The target is a DNA primase/polymerase bifunctional N-terminal domain-containing protein from Streptomycetaceae.

Target sequence: MDTRPRAPRPTRSPSPHPAVRVSPAGADWLASASPFPRSVLALWADSPRSPLVLPCGTAFDVIGVPALFGRRMLDRLWSAGPGSGPVAAQQGRLLLFAAPGTAQRLPALLRWEEWAEAVPPLLCLGTGDAVTVPAPLPPDETEPTPPSCRWVVAPDVRRPWLPGPDVLLWACVRTARAGLKHTDFLSTGSGC

Starting minibinder sequence: MTEAEQHAYAVAWLRRNGYKMVDPPIVFPAIDADDRRVLVATARFRDAHGNERARIFELSKELP

Modelled complex:
């Protein structure tokens, strides 16, 4: 019953390993999220190391997860799943870029899952929300401050594949289930 | 309007509308889909629960 169609791979060949630099095509894709894409590109041309705030809901949604959980989700997506879309790290979270609509559908799907309580709280950013996106160029290594946001998987094509709610649900639940088995909570049995 | 005036207008607008900004907004002029000039502000602010949020505001193209 759990036989799903494999996630489509609409981009031709996802990179064999995640990119850490935003390509010009990746920057074009990010800018396309804005109703003012030329202004976004102009701002980055003038300040290529500045993060920008971009709207969610059109080119992408964003699912924020705690960093350790998110790293484990990412490992599972690449080792046993269809891979990931772009991923940023920000303030102790991974920001998973996802297909538009995912921010509303994923929490709704989680309510029906047996292991939902083991999934940490998600930050779901969709239509009406905005997100700070890391700059296309990495911070200057001479800067004394640590980077507050960075790309873990940078967009490197004009139309990256983005996971939808079913893929991210699978990754969330499988990661949460494996984590409970590892951490050995004594008190709570399932179903209490 | 100069860049400084645009920035000051956007800051005043955000304050008037109750936004508690965590850093200076990024403000720029743009042209909307109807060929109207708009002023765009991108802001990070704290909501009523103390959580940091980000939003994009399209301010009036006809500045006072």
């Amino acid at each position: 019953m759990d036989t799903r169609p494999r996630a489509p791979r609409p981009t031709r060949s996802p990179s064999p390993h995640p990119a850490v630099r935003v390509s010009p095509a990746g920057a074009d894709w990010l800018a396309s999220a804005s109703p003012f894409p030329r202004s976004v590109l102009a701002l980055w041309a003038d300040s290529p190391r500045s993060p920008l705030v971009l709207p969610c809901g059109t080119a992408f949604d964003v699912i924020g997860v705690p960093a350790l959980f998110g790293r484990r989700m990412l490992d599972r997506l690449w080792s046993a799943g269809p891979g990931s879309g772009p991923v940023a790290a920000q303030q102790g979270r991974l920001l998973l870029f996802a297909a538009p609509g995912t921010a509303q559908r994923l929490p709704a799907l989680l309510r029906w899952e047996e292991w939902a309580e083991a999934v940490p709280p998600l930050l779901c950013l969709g239509t009406g929300d905005a997100v700070t996106v890391p700059a296309p160029l990495p911070p200057d290594e001479t800067e004394p401050t640590p980077p507050s946001c960075r790309w873990v998987v940078a967009p490197d094509v004009r139309r990256p594949w983005l996971p939808g709610p079913d893929v991210l649900l699978w990754a969330c639940v499988r990661t949460a289930r494996a984590g409970l088995k590892h951490t050995d909570f004594l008190s709570t049995g399932s179903g209490c | 309007m100069t860049e400084a005036e645009q920035h000051a207008y956007a800051v005043a607008w955000l304050r008037r509308n109750g936004y508690k900004m965590v850093d200076p907004p990024i403000v720029f002029p743009a042209i909307d889909a109807d060929d109207r000039r708009v002023l765009v502000a991108t802001a990070r602010f704290r909501d009523a629960h103390g959580n940091e949020r980000a939003r994009i505001f399209e301010l009036s193209k006809e500045l006072p």

All structures here were modelled, and the binding outcomes drawn from them are predictions rather than measurements.

## Round 1: F28R

F28R, on the binder's first strand, was predicted to improve binding. The starting design had no reliable placement on the target, whereas the variant docked with R28 lying against target L43. Arginine can rest the hydrocarbon part of its side chain on a leucine while keeping its charged tip in water, which may suit a partly exposed site. With no earlier pose to compare, that remained an inference. The variant became the parent for the next edit.

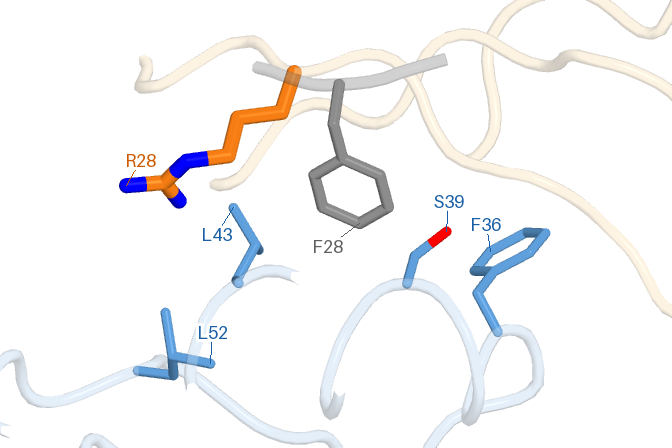
F28R near target F36, S39, L43 and L52, with the old side chain in gray, the new one in orange and target residues in blue. The close-ups each come from a single predicted structure, whose polar contacts are dashed; the discussion ignores those that don't recur across predictions.

## Round 2: D32Y

Further along the first strand, D32Y was predicted to weaken binding. Aspartate and tyrosine both packed against target F36 and made a backbone hydrogen bond to target R38, so the contacts did not explain the loss. The ring may have been too bulky for the site. The parent kept D32.

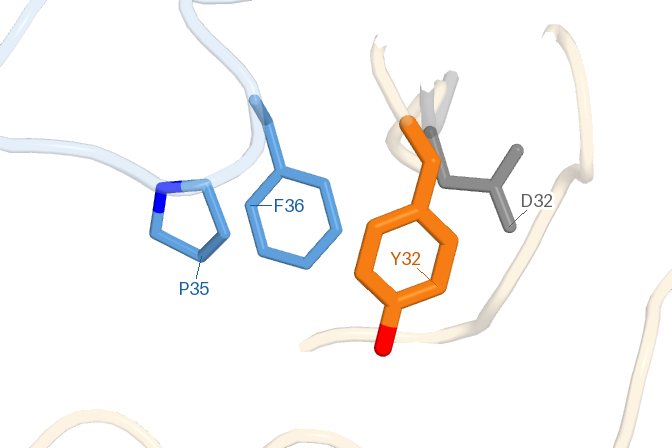
D32Y beside target P35 and F36.

## Round 3: D35G and L59I

D35G on the second strand and L59I in a loop were together predicted to impair binding. In the parent, D35 formed a salt bridge with target R38, while L59 had no consistent contact with the target. The variant could not be placed with confidence.

Glycine removes the charge and makes a strand more flexible, so D35G was the likelier cause, although the pairing left that unproven. Neither edit was kept.

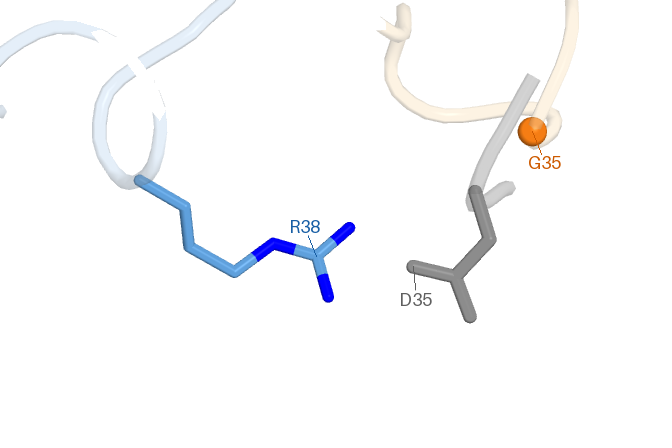
D35G and target R38, with the variant laid onto the earlier design's pose.

## Round 4: D35Y and R53N

Combining D35Y with R53N was predicted to weaken binding severely. Binder D35 had paired with target R38. Binder R53, on the third strand, had formed a salt bridge with target D129, packed against target L125 and hydrogen-bonded to the backbone of target C124. With both replaced, no dependable pose remained.

Tyrosine lacks aspartate's charge, and asparagine has neither the charge nor the reach of arginine. Losing these complementary charges plausibly did the damage, but the blame could not be divided between the edits. The parent stayed as it was.

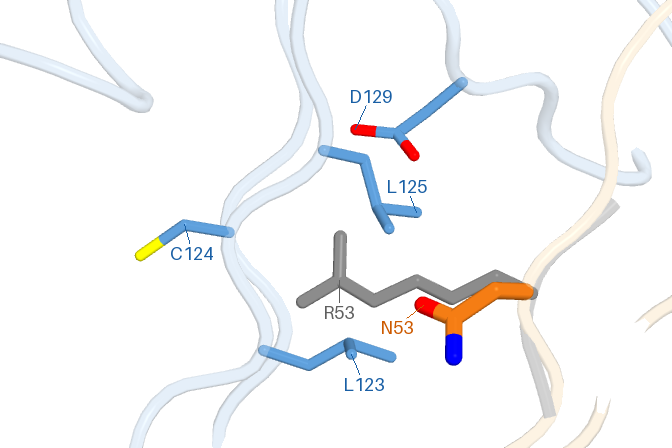
R53N near target L123, C124, L125 and D129, with the variant overlaid on the earlier design's pose.

## Round 5: E58K

The third-strand charge reversal E58K was predicted to impair binding greatly. Binder E58 had rested against target F36, and the lysine variant had no clear docking position. Lysine also offers a hydrocarbon stretch for packing, so that contact alone hardly explained the result. One possibility is that a positive charge was unwelcome near the part of the target that carries R38. The edit was dropped.

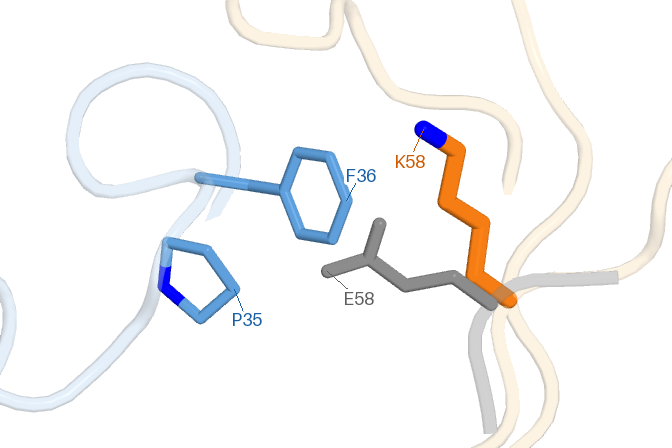
E58K next to target P35 and F36.

## Round 6: R55P

R55P, also on the third strand, was predicted to weaken binding sharply. The arginine had only grazed target G128 and A130, yet its replacement left no trustworthy pose. The likely problem was the binder's own backbone: proline lacks an amide hydrogen and fits poorly within a regular strand, so it could have displaced the neighbouring interface residues. It was not carried forward.

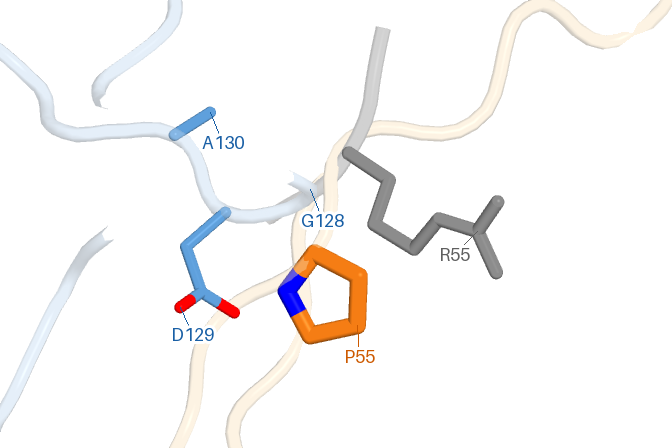
R55P with target G128, D129 and A130.

## Round 7: A30M and R55K

Made together, A30M and R55K were predicted to strengthen binding substantially. On the first strand, A30 had reached only target F36, whereas methionine extended across target F36, S39 and L43. On the third strand, K55 replaced arginine's glancing contacts with a salt bridge to target D129 and a hydrogen bond to the backbone of target G128.

Both changes made chemical sense, with a flexible nonpolar side chain covering a largely hydrophobic patch and an amine meeting a carboxylate. This round alone could not say which mattered more. The double variant became the parent.

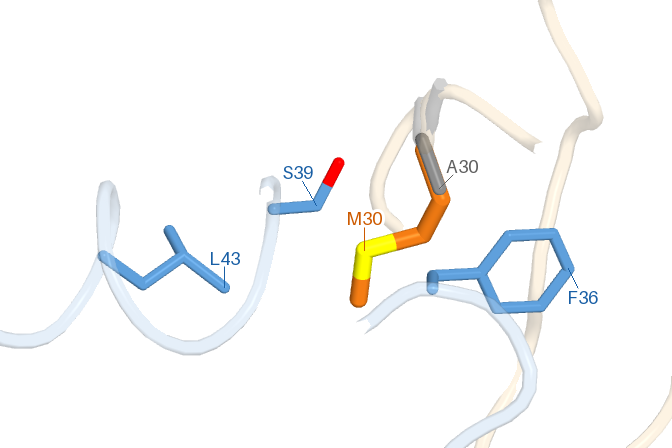
A30M alongside target F36, S39 and L43.

## Round 8: H49R

The loop edit H49R left predicted binding essentially unchanged. Neither histidine nor arginine made lasting contact with the target, so the longer, charged side chain apparently had nothing to engage. The parent retained H49.

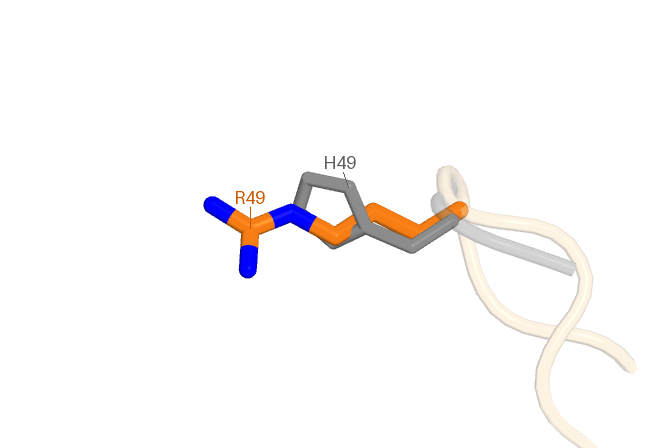
H49R, with no target residue close enough to be drawn.

## Round 9: H49R and K55R

Pairing H49R with the reversion K55R was predicted to make little difference to binding. Binder R49 brushed target L122. Binder R55 gave up lysine's salt bridge and hydrogen bond and returned to light contact with target G128 and A130.

Since H49R had been neutral alone, lysine and arginine appeared roughly interchangeable at position 55. That pointed to A30M as the main source of the gain in round 7, and suggested that an attractive-looking salt bridge can be worth little. Neither edit was adopted.

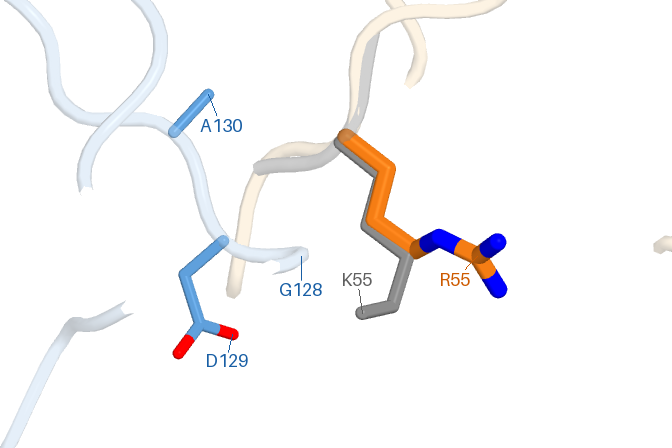
K55R near target G128, D129 and A130.

## Round 10: K55I

K55I was predicted to improve binding. Lysine's polar contacts with target G128 and D129 disappeared, and isoleucine only skimmed target V53 and A130. The surrounding contacts shifted too. Binder A54 gained packing against target V53 and V131 but lost its backbone hydrogen bond with target A130. Binder N51 no longer packed against target L123, nor binder I56 against target V53.

Isoleucine's own contacts seemed too slight to explain the gain. Its side chain branches at the beta carbon and favors an extended backbone, so it may have helped by changing how the third strand sat on the target. This variant became the parent.

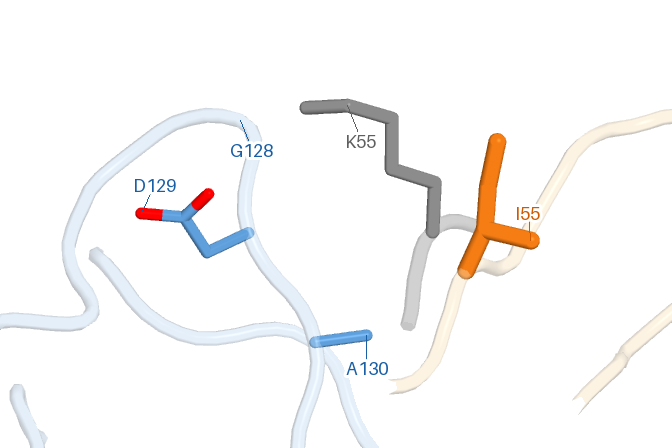
K55I beside target G128, D129 and A130.

## Round 11: M30V

Back on the first strand, M30V was predicted to impair binding severely. Methionine had spanned target F36, S39 and L43, and with valine the binder no longer docked convincingly. Valine is nonpolar but probably too short to cover that patch. Because an earlier parent had docked with the still smaller alanine, valine's branched shape may also have fitted poorly. M30 stayed.

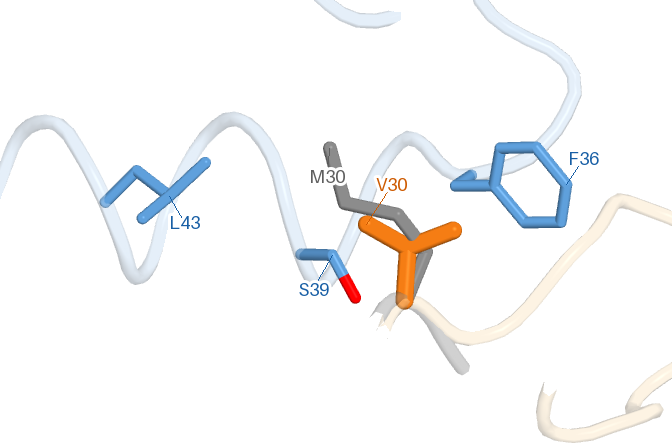
M30V with target F36, S39 and L43, the variant superimposed on the earlier design's pose.

## Round 12: I55L

The isomer swap I55L was predicted to weaken binding. Leucine lightly touched target G128 in place of target V53 and A130. Binder I56 gained packing against target V53 and L54, while binder A54 lost its packing against target V131.

The two side chains are alike in size and hydrophobicity, so the branch point seemed to matter, consistent with an effect on how the strand lay. The new contacts at binder I56 evidently did not compensate, and the parent kept I55.

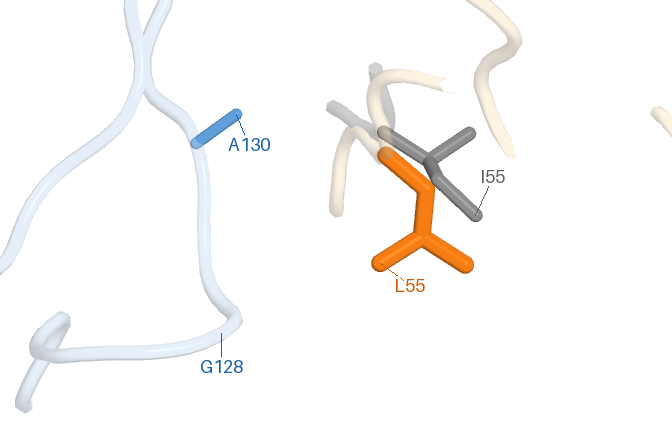
I55L next to target G128 and A130.

## Round 13: I55W

With I55W, binding was predicted to weaken greatly. Despite its size, tryptophan made only marginal contact with target G128 and A130, and binder A54 again lost its packing against target V131. Hydrophobic bulk was apparently not what this position needed. The contact lost with both leucine and tryptophan may have contributed, though it did not explain why tryptophan fared so much worse. The edit was discarded.

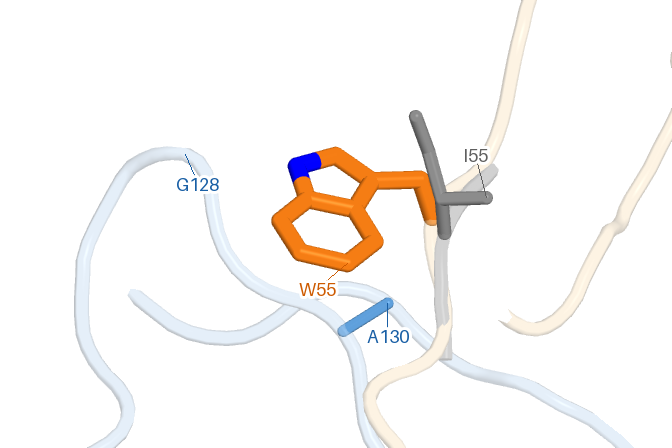
I55W near target G128 and A130.

## Round 14: P24V and I31V

P24V in a loop and I31V on the first strand were together predicted to leave binding about the same. Binder position 24 had no persistent target contact with either residue. Position 31 kept its hydrogen bond to target S39, which ran through the backbone and so could plausibly survive a modest trimming of the side chain. The parent was unchanged.

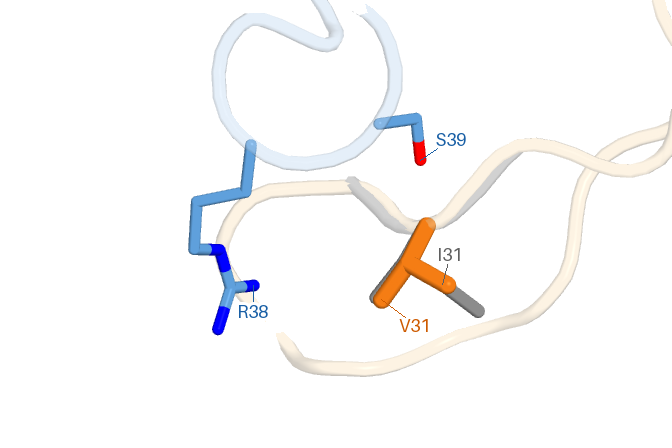
I31V beside target R38 and S39.

## Round 15: D32W

D32W was predicted to impair binding heavily. Aspartate had packed against target F36 and made a backbone hydrogen bond to target R38, but the tryptophan variant had no reliable pose. Taken with the milder loss from tyrosine in round 2, this suggested that larger rings were progressively harder to accommodate where the first strand ran close to the target. D32 was retained.

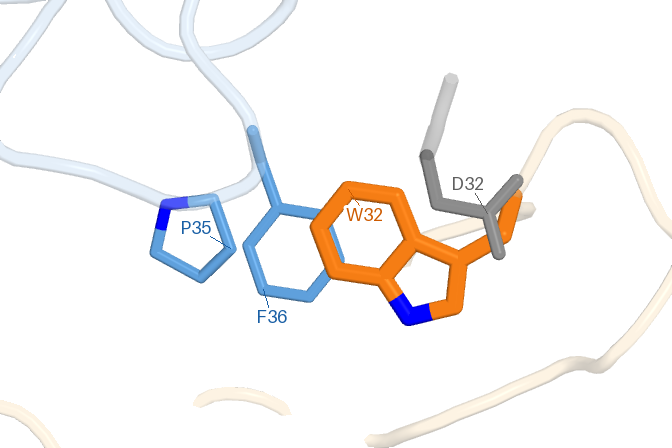
D32W near target P35 and F36, with the variant placed on the earlier design's pose.

## Round 16: D32N

At the same position, D32N had no appreciable effect on predicted binding. Asparagine preserved both the packing against target F36 and the backbone hydrogen bond to target R38. It is close to aspartate in shape but neutral, so compact size appeared more important here than charge. The edit was not taken up.

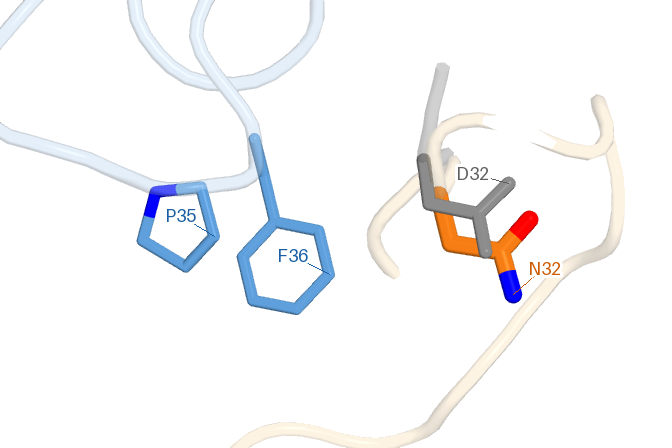
D32N alongside target P35 and F36.

## Round 17: E52S

Predicted binding held steady with E52S on the third strand. Glutamate had just reached target Q91, and serine made similarly faint contact with target Q91 and L123. Binder R53 also gained packing against target L125, without evident benefit. The side chain at position 52 seemed peripheral, and the parent kept E52.

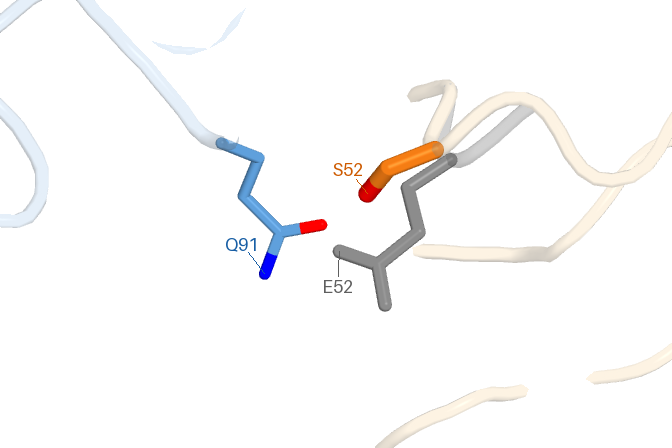
E52S with target Q91.

## The best design and what the predictions favor

The best design was the parent from round 10, which differed from the start by F28R, A30M and R55I. Together these edits were predicted to strengthen binding greatly, and the interface was modelled with confidence.

Final sequence: MTEAEQHAYAVAWLRRNGYKMVDPPIVRPMIDADDRRVLVATARFRDAHGNERAIIFELSKELP

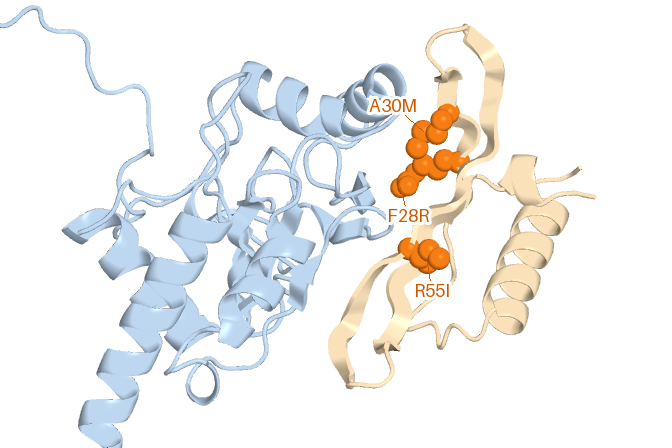
The whole final complex, with the target in pale blue, the binder in pale orange and the side chains that differ from the start as orange spheres.

The predictions favored a binder that covered target F36 and the adjoining helix. Binder M30, D32, V38, V40 and E58 all packed against that phenylalanine. Position 30 did best with long, flexible, nonpolar methionine, which also reached target S39 and L43, and position 28 did better with arginine than phenylalanine. Binder positions 31 and 32 supplied backbone hydrogen bonds, with a compact aspartate or asparagine preferred at 32.

The binder's third strand held another part of the surface. A54 packed against target V53, A130 and V131, I56 lay against target P55 and A130, and N51 hydrogen-bonded to target R93. From the second strand, binder T42 also met target V53. Position 55 favored beta-branched isoleucine, probably for its effect on the strand more than for its own contacts. The predictions also supported keeping an acid at binder position 35 opposite target R38 and an arginine at 53 opposite target D129, although both were changed only in paired edits.

The edits tried at binder positions 24, 31, 49 and 52 made little predicted difference. The substitutions to avoid, by these predictions, were valine at 30, large aromatics at 32, lysine at 58, and proline, tryptophan or, less severely, leucine at 55.